Designing a minibinder against 5-carboxymethyl-2-hydroxymuconate isomerase

The site on this Neisseriales isomerase posed a problem of mixed chemistry. Its largely helical surface set alanine and methionine among charged and polar side chains, so a binder had to cover nonpolar atoms while accommodating groups that prefer water or a hydrogen-bonding partner.

Target sequence: MPHLTLEHNLDLDARSLLLELNRTLIASGHFSADDIKSRAYRADVVCIGEDADIDFVHVTLFLLSGRSTDERRALTAMLLDTLTQRLANRAGRALQMTVDAREMERALYAKAVTGPLA

Starting binder: SPIMGLRQLEPGTYFLSFFDLDSPFNFWAEIDIDEDSEESSKKIFKRYEEIKDEAIEAYENGEDEKVLKILENFVEENQASSSKKKRKFKRKKR

Here is the predicted structure of the unmutated complex.
């Protein structure tokens, strides 16, 4: 049941990018579309080291424990490939793009669904 | 159109990927090289750029077996002879 967060300071179509990141996860063969939950947060102020003129995008993928390190490395690499292809060649400003994967403890994860789609 | 990438995961280890967001074509491989240096890094990326357009063109022409051949040859050209191969390929017909 993966969750994905997109943090950035860009002026971008975040919905479109989230959909492409979701499709990247589907293309990996590890997840179905209905299981993926993604959202974006735009930062008002960013500093990279001592420089205020560097932009960033950071994606965190949260997934239940049990996958190997190799599988998680492949997932983060594919997500970074999607980011790079969609965000490359931005004129006039440096952009740092990073992806991390975090495990959620299976015994602690809880989910409920309500409403008409349940 | 497909997403294709080569990136360094850690010193001496590279990740090659080729996947399509709109189709169930997905290839990836980890490549371990014999020597980790700036020169070896430049060489593998230069070789990647040389094959990238051919792979994308083959894919756009529906030549999935040719795409796989190009990608597998790239992995084989660069993989250290004693390394374990880690790769995955999944495809459903388009």
């Amino acid at each position: 049941m993966p969750h994905l967060t997109l943090e950035h300071n860009l002026d971008l179509d975040a919905r479109s990018l989230l959909l492409e990141l979701n499709r990247t996860l589907i293309a990996s063969g590890h997840f179905s579309a209905d299981d993926i939950k993604s959202r974006a947060y735009r930062a008002d102020v960013v500093c990279i080291g001592e420089d205020a003129d560097i932009d960033f995008v950071h994606v965190t993928l949260f997934l239940l424990s049990g996958r190997s390190t190799d599988e998680r490395r492949a997932l983060t690499a594919m997500l970074l490939d999607t980011l790079t292809q969609r965000l490359a060649n931005r004129a006039g400003r440096a952009l740092q793009m990073t992806v991390d994967a975090r495990e959620m403890e299976r015994a602690l994860y809880a989910k409920a669904v309500t409403g008409p789609l349940a | 159109s497909p997403i294709m990438g080569l990136r360094q995961l850690e010193p001496g280890t590279y990740f090659l990927s080729f996947f399509d967001l709109d189709s169930p074509f997905n290839f990836w491989a980890e490549i371990d090289i014999d020597e980790d240096s700036e020169e070896s890094s430049k060489k593998i990326f230069k070789r990647y750029e040389e094959i990238k357009d051919e792979a994308i063109e083959a894919y756009e022409n529906g030549e999935d077996e040719k795409v796989l051949k190009i990608l597998e040859n790239f992995v084989e050209e660069n993989q250290a002879s004693s390394s374990k191969k880690k790769r995955k390929f999944k495809r459903k017909k388009r």

Nothing was tested at the bench; all structures and binding effects were computed. The starting binder faced the site mainly with its β-strands. Each mutant was compared with the baseline, the best design up to that point, and mutations were carried forward only where stated.

Mutant 1. Alanine in place of Asn26, with glutamine in place of Glu30, was predicted to impair binding severely. In the baseline's third strand, Asn26 hydrogen-bonded to the backbone of target Ala27, and Glu30 formed a salt bridge with target Arg73. The mutant could not be placed reliably, and either loss might have contributed.

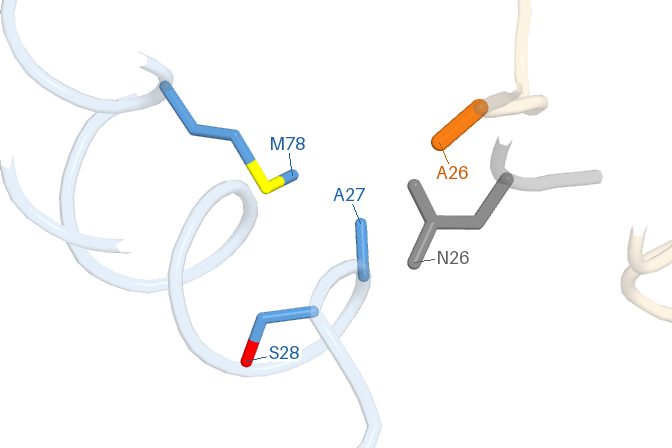
Alanine (orange) in place of Asn26 (gray), overlaid on the baseline pose, with target Ala27, Ser28 and Met78 in blue. These views use one predicted model apiece and draw its polar contacts as dashes; the text goes by what most predictions agree on, which may be fewer bonds.

Mutant 2. Methionine in place of Phe19 and arginine in place of Lys90 left predicted binding about the same. On the second strand, methionine kept the ring's contacts with target Thr24 and Met78 but not Asp81. Binder Arg90 reached target Gly29, and binder Trp28 met target Met78, possibly compensating.

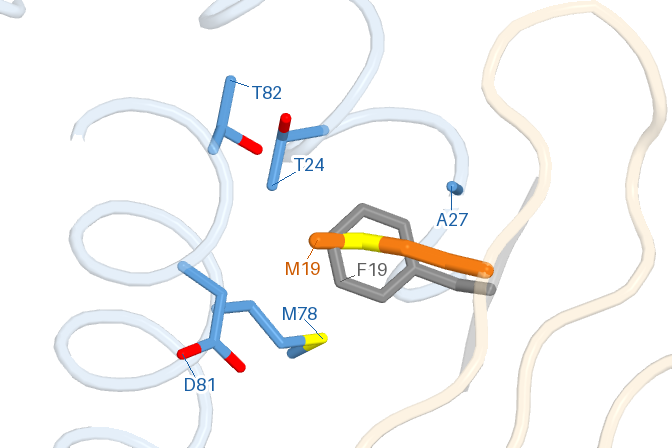
Methionine in place of Phe19, beside target Thr24, Met78 and Asp81.

Mutant 3. Phenylalanine in place of Gly5 was predicted to diminish binding sharply. This first-strand glycine had only grazed target Asp81. No dependable bound arrangement emerged for the mutant, so the contacts did not explain the result.

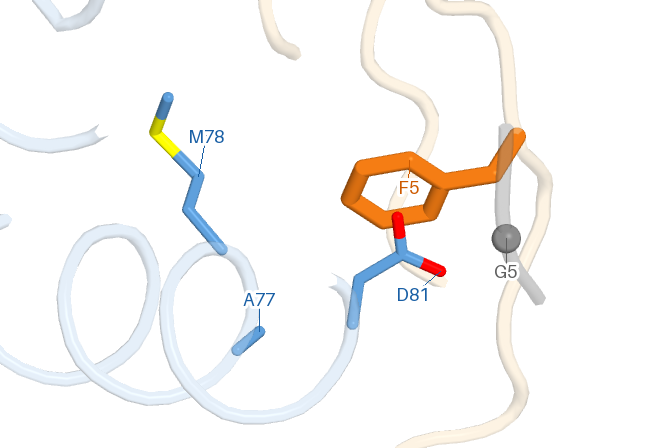
Phenylalanine in place of Gly5, near target Ala77, Met78 and Asp81.

Mutant 4. Together, valine in place of Glu10 and tyrosine in place of Lys86 were predicted to impair binding. Glu10 had paired with target Arg73, and Lys86 with target Asp70. Neutral replacements could not preserve those salt bridges, a plausible cause, although the mutant's placement was uncertain.

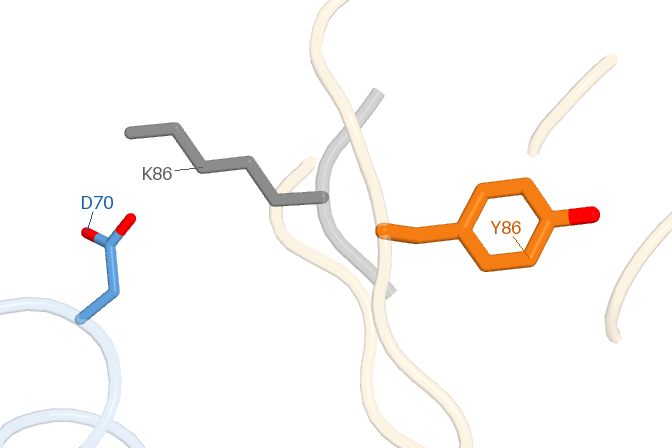
Tyrosine in place of Lys86, with target Asp70.

Mutant 5. Valine in place of Asn26 was predicted to impair binding greatly. Its side chain could not donate asparagine's hydrogen bond to the backbone of target Ala27. The mutant had no trustworthy pose, but this lone mutation suggested that the amide's polarity or shape mattered.

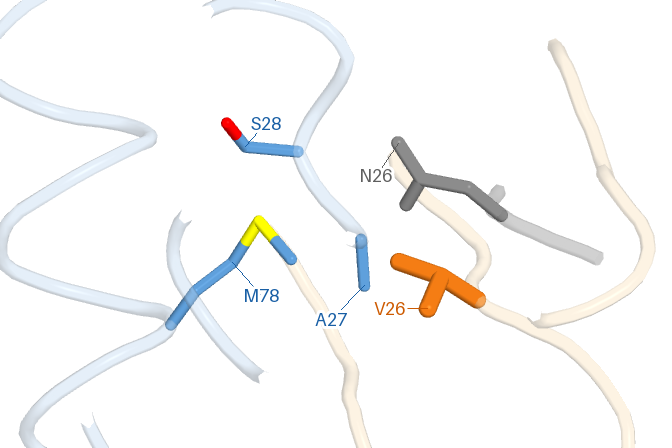
Valine in place of Asn26, overlaid on the baseline pose near target Ala27, Ser28 and Met78.

Mutant 6. Aspartate in place of Glu10, isoleucine in place of Glu30 and arginine in place of Lys90 were predicted to improve binding, and all entered the baseline. Asp10 kept the salt bridge to target Arg73. Ile30 gave up its predecessor's bridge to that arginine but rested against target Asp70, probably relieving repulsion between acids. Arg90 met target Gly29 and hydrogen-bonded to the backbone of target Ala27. Elsewhere, the backbone of binder Pro2 bonded to target Gln85, while binder Lys86 lost its bridge to target Asp70. No single mutation could be credited.

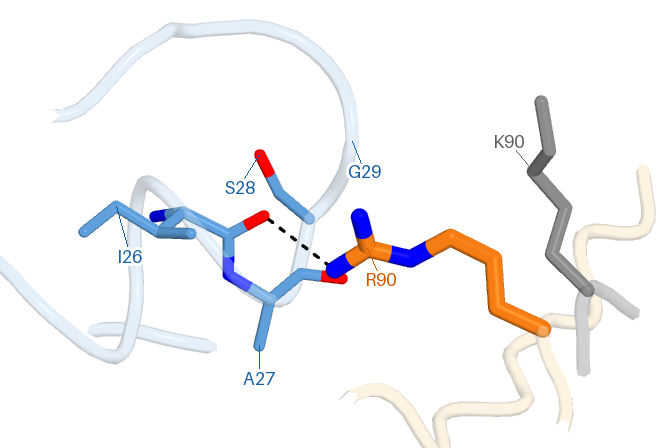
Arginine in place of Lys90, alongside target Ile26, Ala27, Ser28 and Gly29.

Mutant 7. With aspartate in place of Gly5 and serine in place of Arg90, predicted binding diminished steeply. The complex was too uncertain to interpret, but aspartate might have been repelled by target Asp81, and serine was probably too short to retain arginine's contacts with target Ala27 and Gly29.

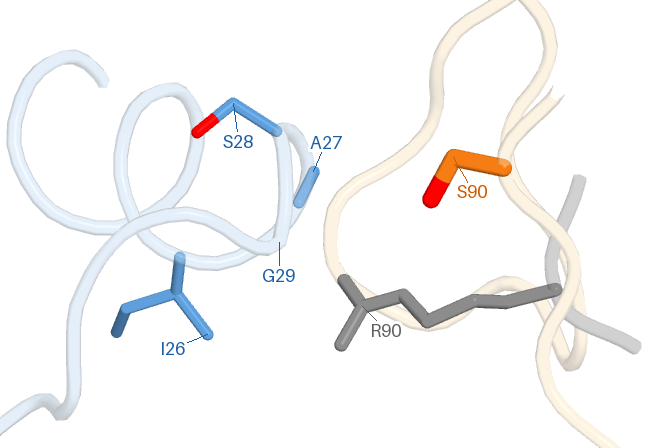
Serine in place of Arg90, overlaid on the baseline pose near target Ala27 and Gly29.

Mutant 8. Serine in place of Asp10, combined with asparagine in place of Phe19, was predicted to impair binding severely. This removed the charge facing target Arg73 and the ring covering target Thr24, Met78 and Asp81. Without a reliable pose, what replaced those contacts remained unknown.

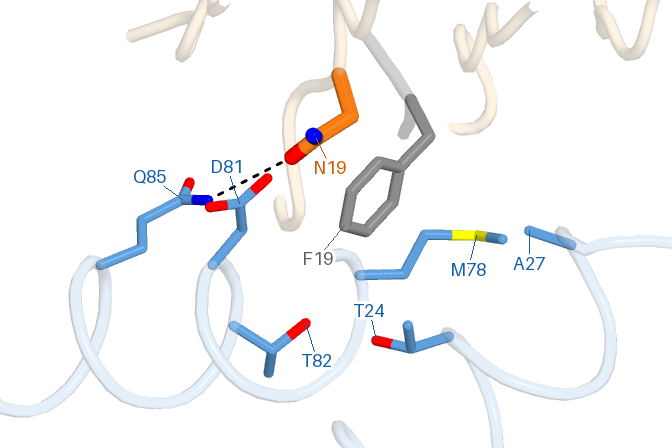
Asparagine in place of Phe19, near target Thr24, Met78 and Asp81.

Mutant 9. Glutamine in place of Ile3 and asparagine in place of Ser17 were predicted to diminish binding greatly. Ile3 had lain against target Asp81, Thr82 and Gln85, while Ser17 hydrogen-bonded to that same aspartate. Lost nonpolar contact or altered bonding geometry might explain why no convincing complex emerged.

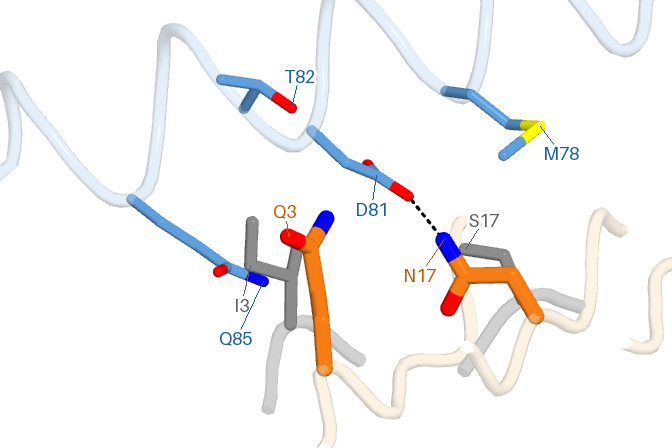
Glutamine in place of Ile3 and asparagine in place of Ser17, with target Asp81, Thr82 and Gln85.

Mutant 10. Lysine in place of Leu21 was predicted to impair binding. From its loop, leucine had spanned target Glu20, Arg23 and Thr24; lysine retained only Glu20. Binder Phe15 also lost target Met78, and binder Pro2 lost its hydrogen bond. A positive charge near the glutamate apparently did not repay the reduced coverage.

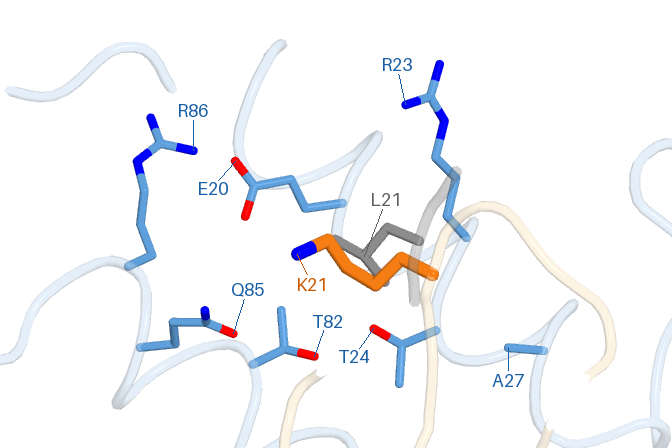
Lysine in place of Leu21, near target Glu20, Arg23 and Thr24.

Mutant 11. Pairing leucine in place of Arg7 with arginine in place of Phe19 was predicted to diminish binding sharply. Leu7 touched target Leu80 and Asp81 but lacked arginine's salt bridge to Asp81 and hydrogen bond to target Thr84. Arg19 traded the ring's packing for hydrogen bonds to target Thr82 and the Met78 backbone, and binder Ile3 lost contacts. New polar interactions, including a restored bridge from binder Lys86 to target Asp70, seemed insufficient compensation.

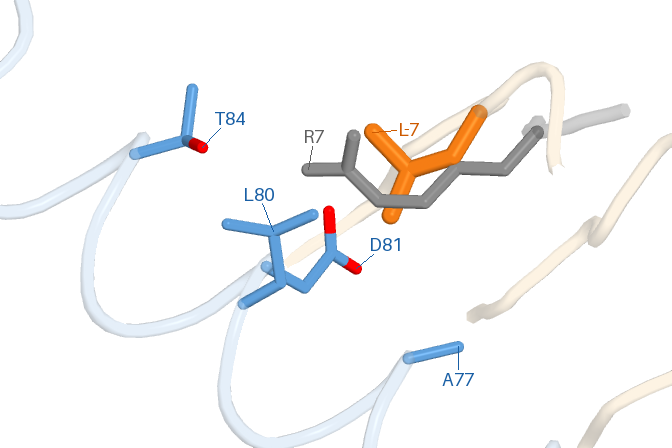
Leucine in place of Arg7, beside target Leu80, Asp81 and Thr84.

Mutant 12. Glutamine in place of Phe19 was predicted to impair binding. It too exchanged packing for hydrogen bonds to target Thr82 and the Met78 backbone, while binder Asn26 lost its bond to target Ala27. Given the tolerance of methionine in mutant 2, this position appeared to prefer nonpolar bulk.

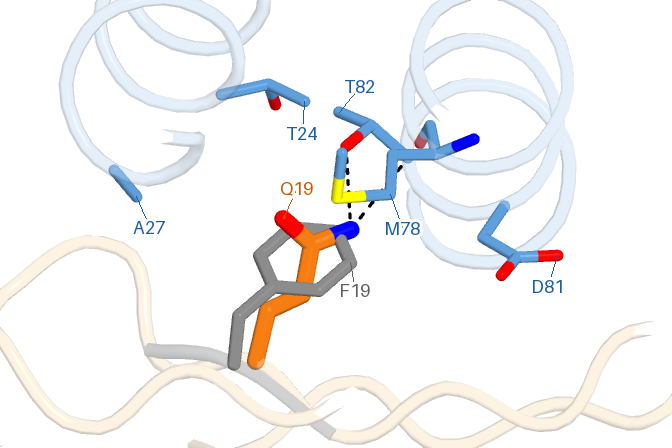
Glutamine in place of Phe19, with target Thr24, Met78 and Thr82.

Mutant 13. Phenylalanine in place of Gly5, on the current baseline, was predicted to boost binding greatly and was kept. Where glycine had scarcely reached target Asp81, the ring covered Asp81, Thr84 and Gln85. That apparently outweighed lost hydrogen bonds from binder Pro2 and Arg90, and a lost contact between binder Ile3 and target Thr82. The reversal from mutant 3 implied dependence on the mutations of mutant 6, although the contacts did not reveal how.

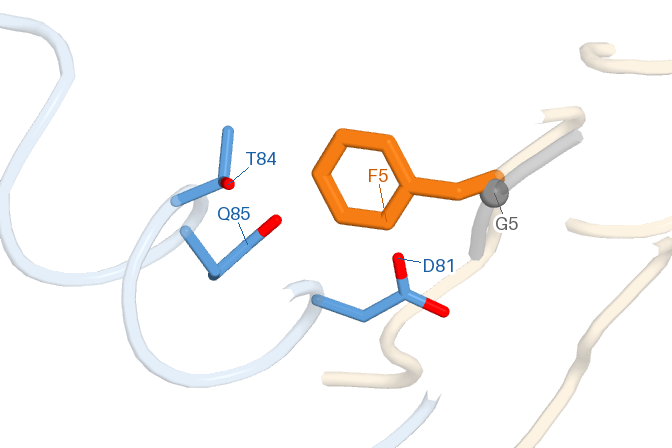
Phenylalanine in place of Gly5, near target Asp81, Thr84 and Gln85.

Mutant 14. Glycine in place of Pro24 and proline in place of Lys85 were predicted to improve binding, and both joined the baseline. Neither original residue had a persistent target contact; afterwards, Gly24 merely brushed target Ala27 and Pro85 stayed clear. However, binder Lys86 gained contact with target Asp70, and binder Lys88 bonded to the backbone of target Ser28. Altered backbone flexibility might have seated the fourth strand better.

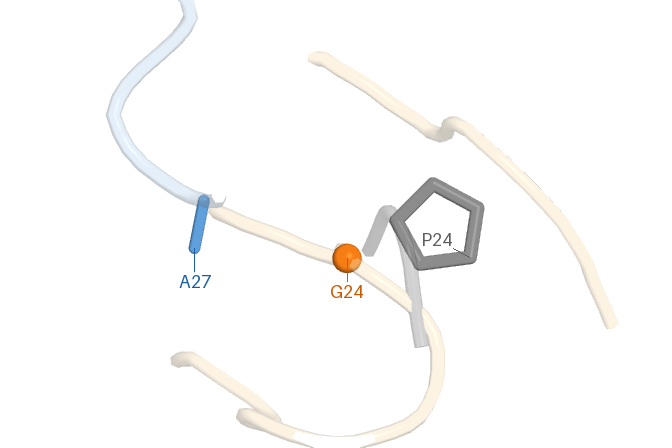
Glycine in place of Pro24, with target Ala27.

Mutant 15. Valine in place of Pro2, tyrosine in place of Phe15 and alanine in place of Lys88 were predicted to impair binding severely. Val2, like proline, only skimmed target Gln85. Tyr15 kept target Ala74 and Ala77 but lost Met78, perhaps because its hydroxyl suited that nonpolar patch poorly. Ala88 lost the bond to target Ser28, another possible cause.

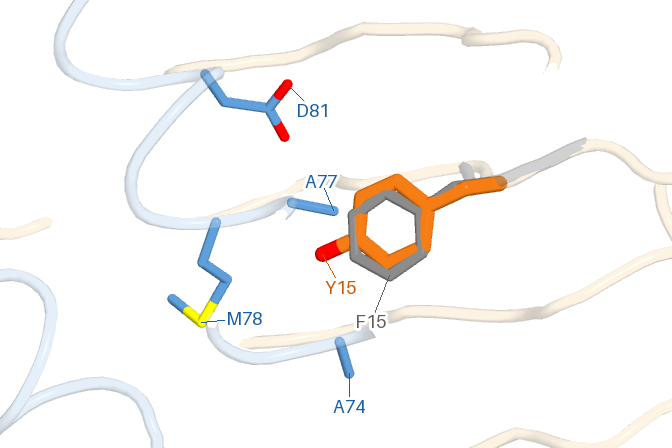
Tyrosine in place of Phe15, beside target Ala74, Ala77 and Met78.

Mutant 16. With tyrosine in place of Leu21, predicted binding diminished sharply. The ring retained target Arg23 but lost Glu20 and Thr24, and binder Arg7 and Asn26 also shed contacts. The larger side chain might have shifted the whole interface.

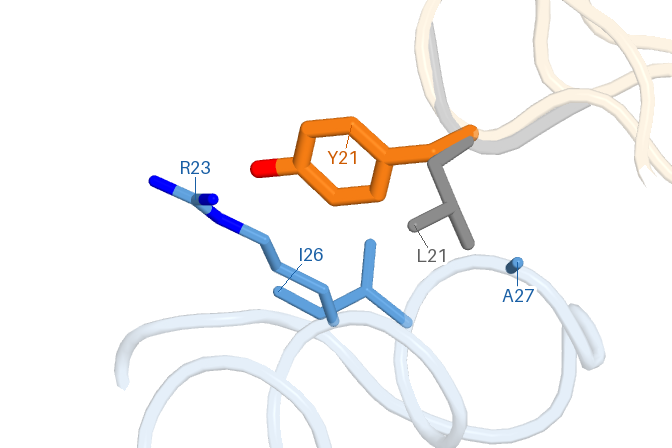
Tyrosine in place of Leu21, with the baseline overlaid on the new pose near target Arg23, Ile26 and Ala27.

Mutant 17. Lysine in place of Phe19, alanine in place of Asn26 and valine in place of Ile30 were predicted to impair binding greatly. Phe19 and Asn26 had both touched target Met78, Asn26 had bonded to target Ala27, and Ile30 had met target Asp70. The mutant's position was unresolved, and the effects could not be separated.

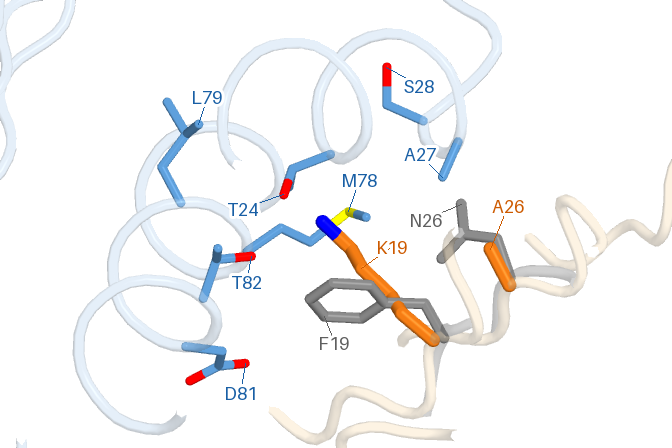
Lysine in place of Phe19 and alanine in place of Asn26, overlaid on the baseline pose near target Thr24, Ala27 and Met78.

Mutant 18. Methionine in place of Ile3, with leucine in place of both Lys86 and Lys88, was predicted to diminish binding steeply. Met3 kept target Thr82 and Gln85 but lost Asp81. Leu86 still touched target Asp70, though without a complementary charge, and Leu88 could not hydrogen-bond to target Ser28. Any of these might have contributed.

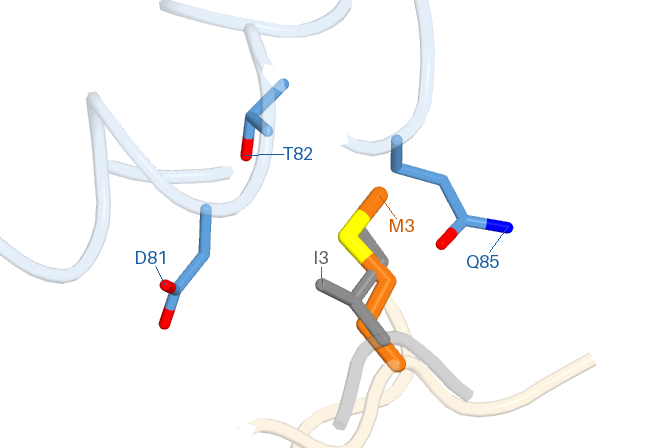
Methionine in place of Ile3, beside target Asp81, Thr82 and Gln85.

Mutant 19. Arginine in place of Leu21 was predicted to impair binding severely. No credible pose emerged. Repulsion from target Arg23 was possible, but the lysine and tyrosine results suggested a broader need for leucine's compact, nonpolar fit across target Glu20, Arg23 and Thr24.

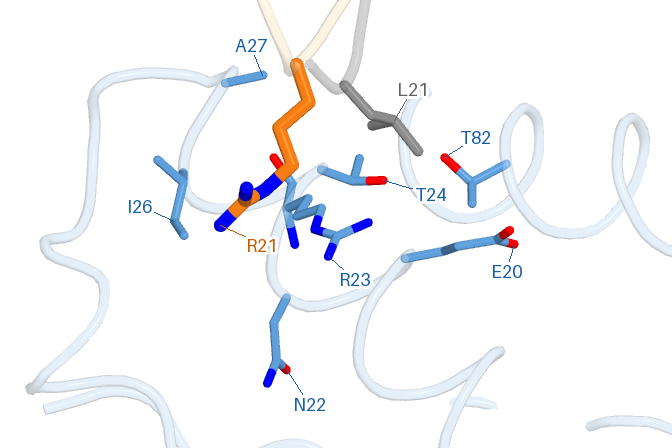
Arginine in place of Leu21, overlaid on the baseline pose near target Glu20, Arg23 and Thr24.

The best design was mutant 14, which carried Phe5, Asp10, Gly24, Ile30, Pro85 and Arg90. It was predicted to bind far better than the starting binder, with a confidently modelled interface.

Final binder: SPIMFLRQLDPGTYFLSFFDLDSGFNFWAIIDIDEDSEESSKKIFKRYEEIKDEAIEAYENGEDEKVLKILENFVEENQASSSKPKRKFRRKKR

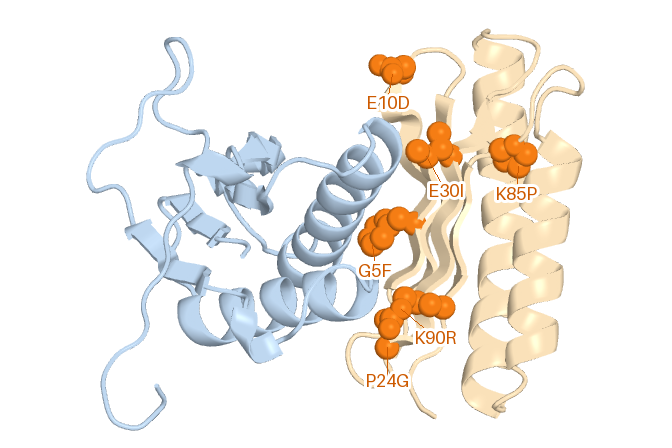
The final complex, with the target pale blue, the binder pale orange and side chains differing from the start as orange spheres.

The predictions favored nonpolar coverage of the target's helices, even over polar residues. On the binder, that meant Ile3 and Phe5 near target Asp81 and Gln85, Phe15 and Trp28 over target Ala74, a large nonpolar residue at position 19 against target Met78, Leu21 beside target Thr24, and uncharged Ile30 next to target Asp70. Phe5 helped only once Asp10, Ile30 and Arg90 were present.

Around this packing, the favored design paired binder Arg7 and Ser17 with target Asp81, and an acid at binder position 10 with target Arg73. Binder Asn26 and Lys88 supplied hydrogen bonds to the target backbone at Ala27 and Ser28. The clearest things to avoid in the binder were polar residues at position 19, basic residues or tyrosine at 21, and loss of the amide at 26. Removing the charges at 7, 10, 86 or 88 was also disfavored, although that evidence came only from combined mutations.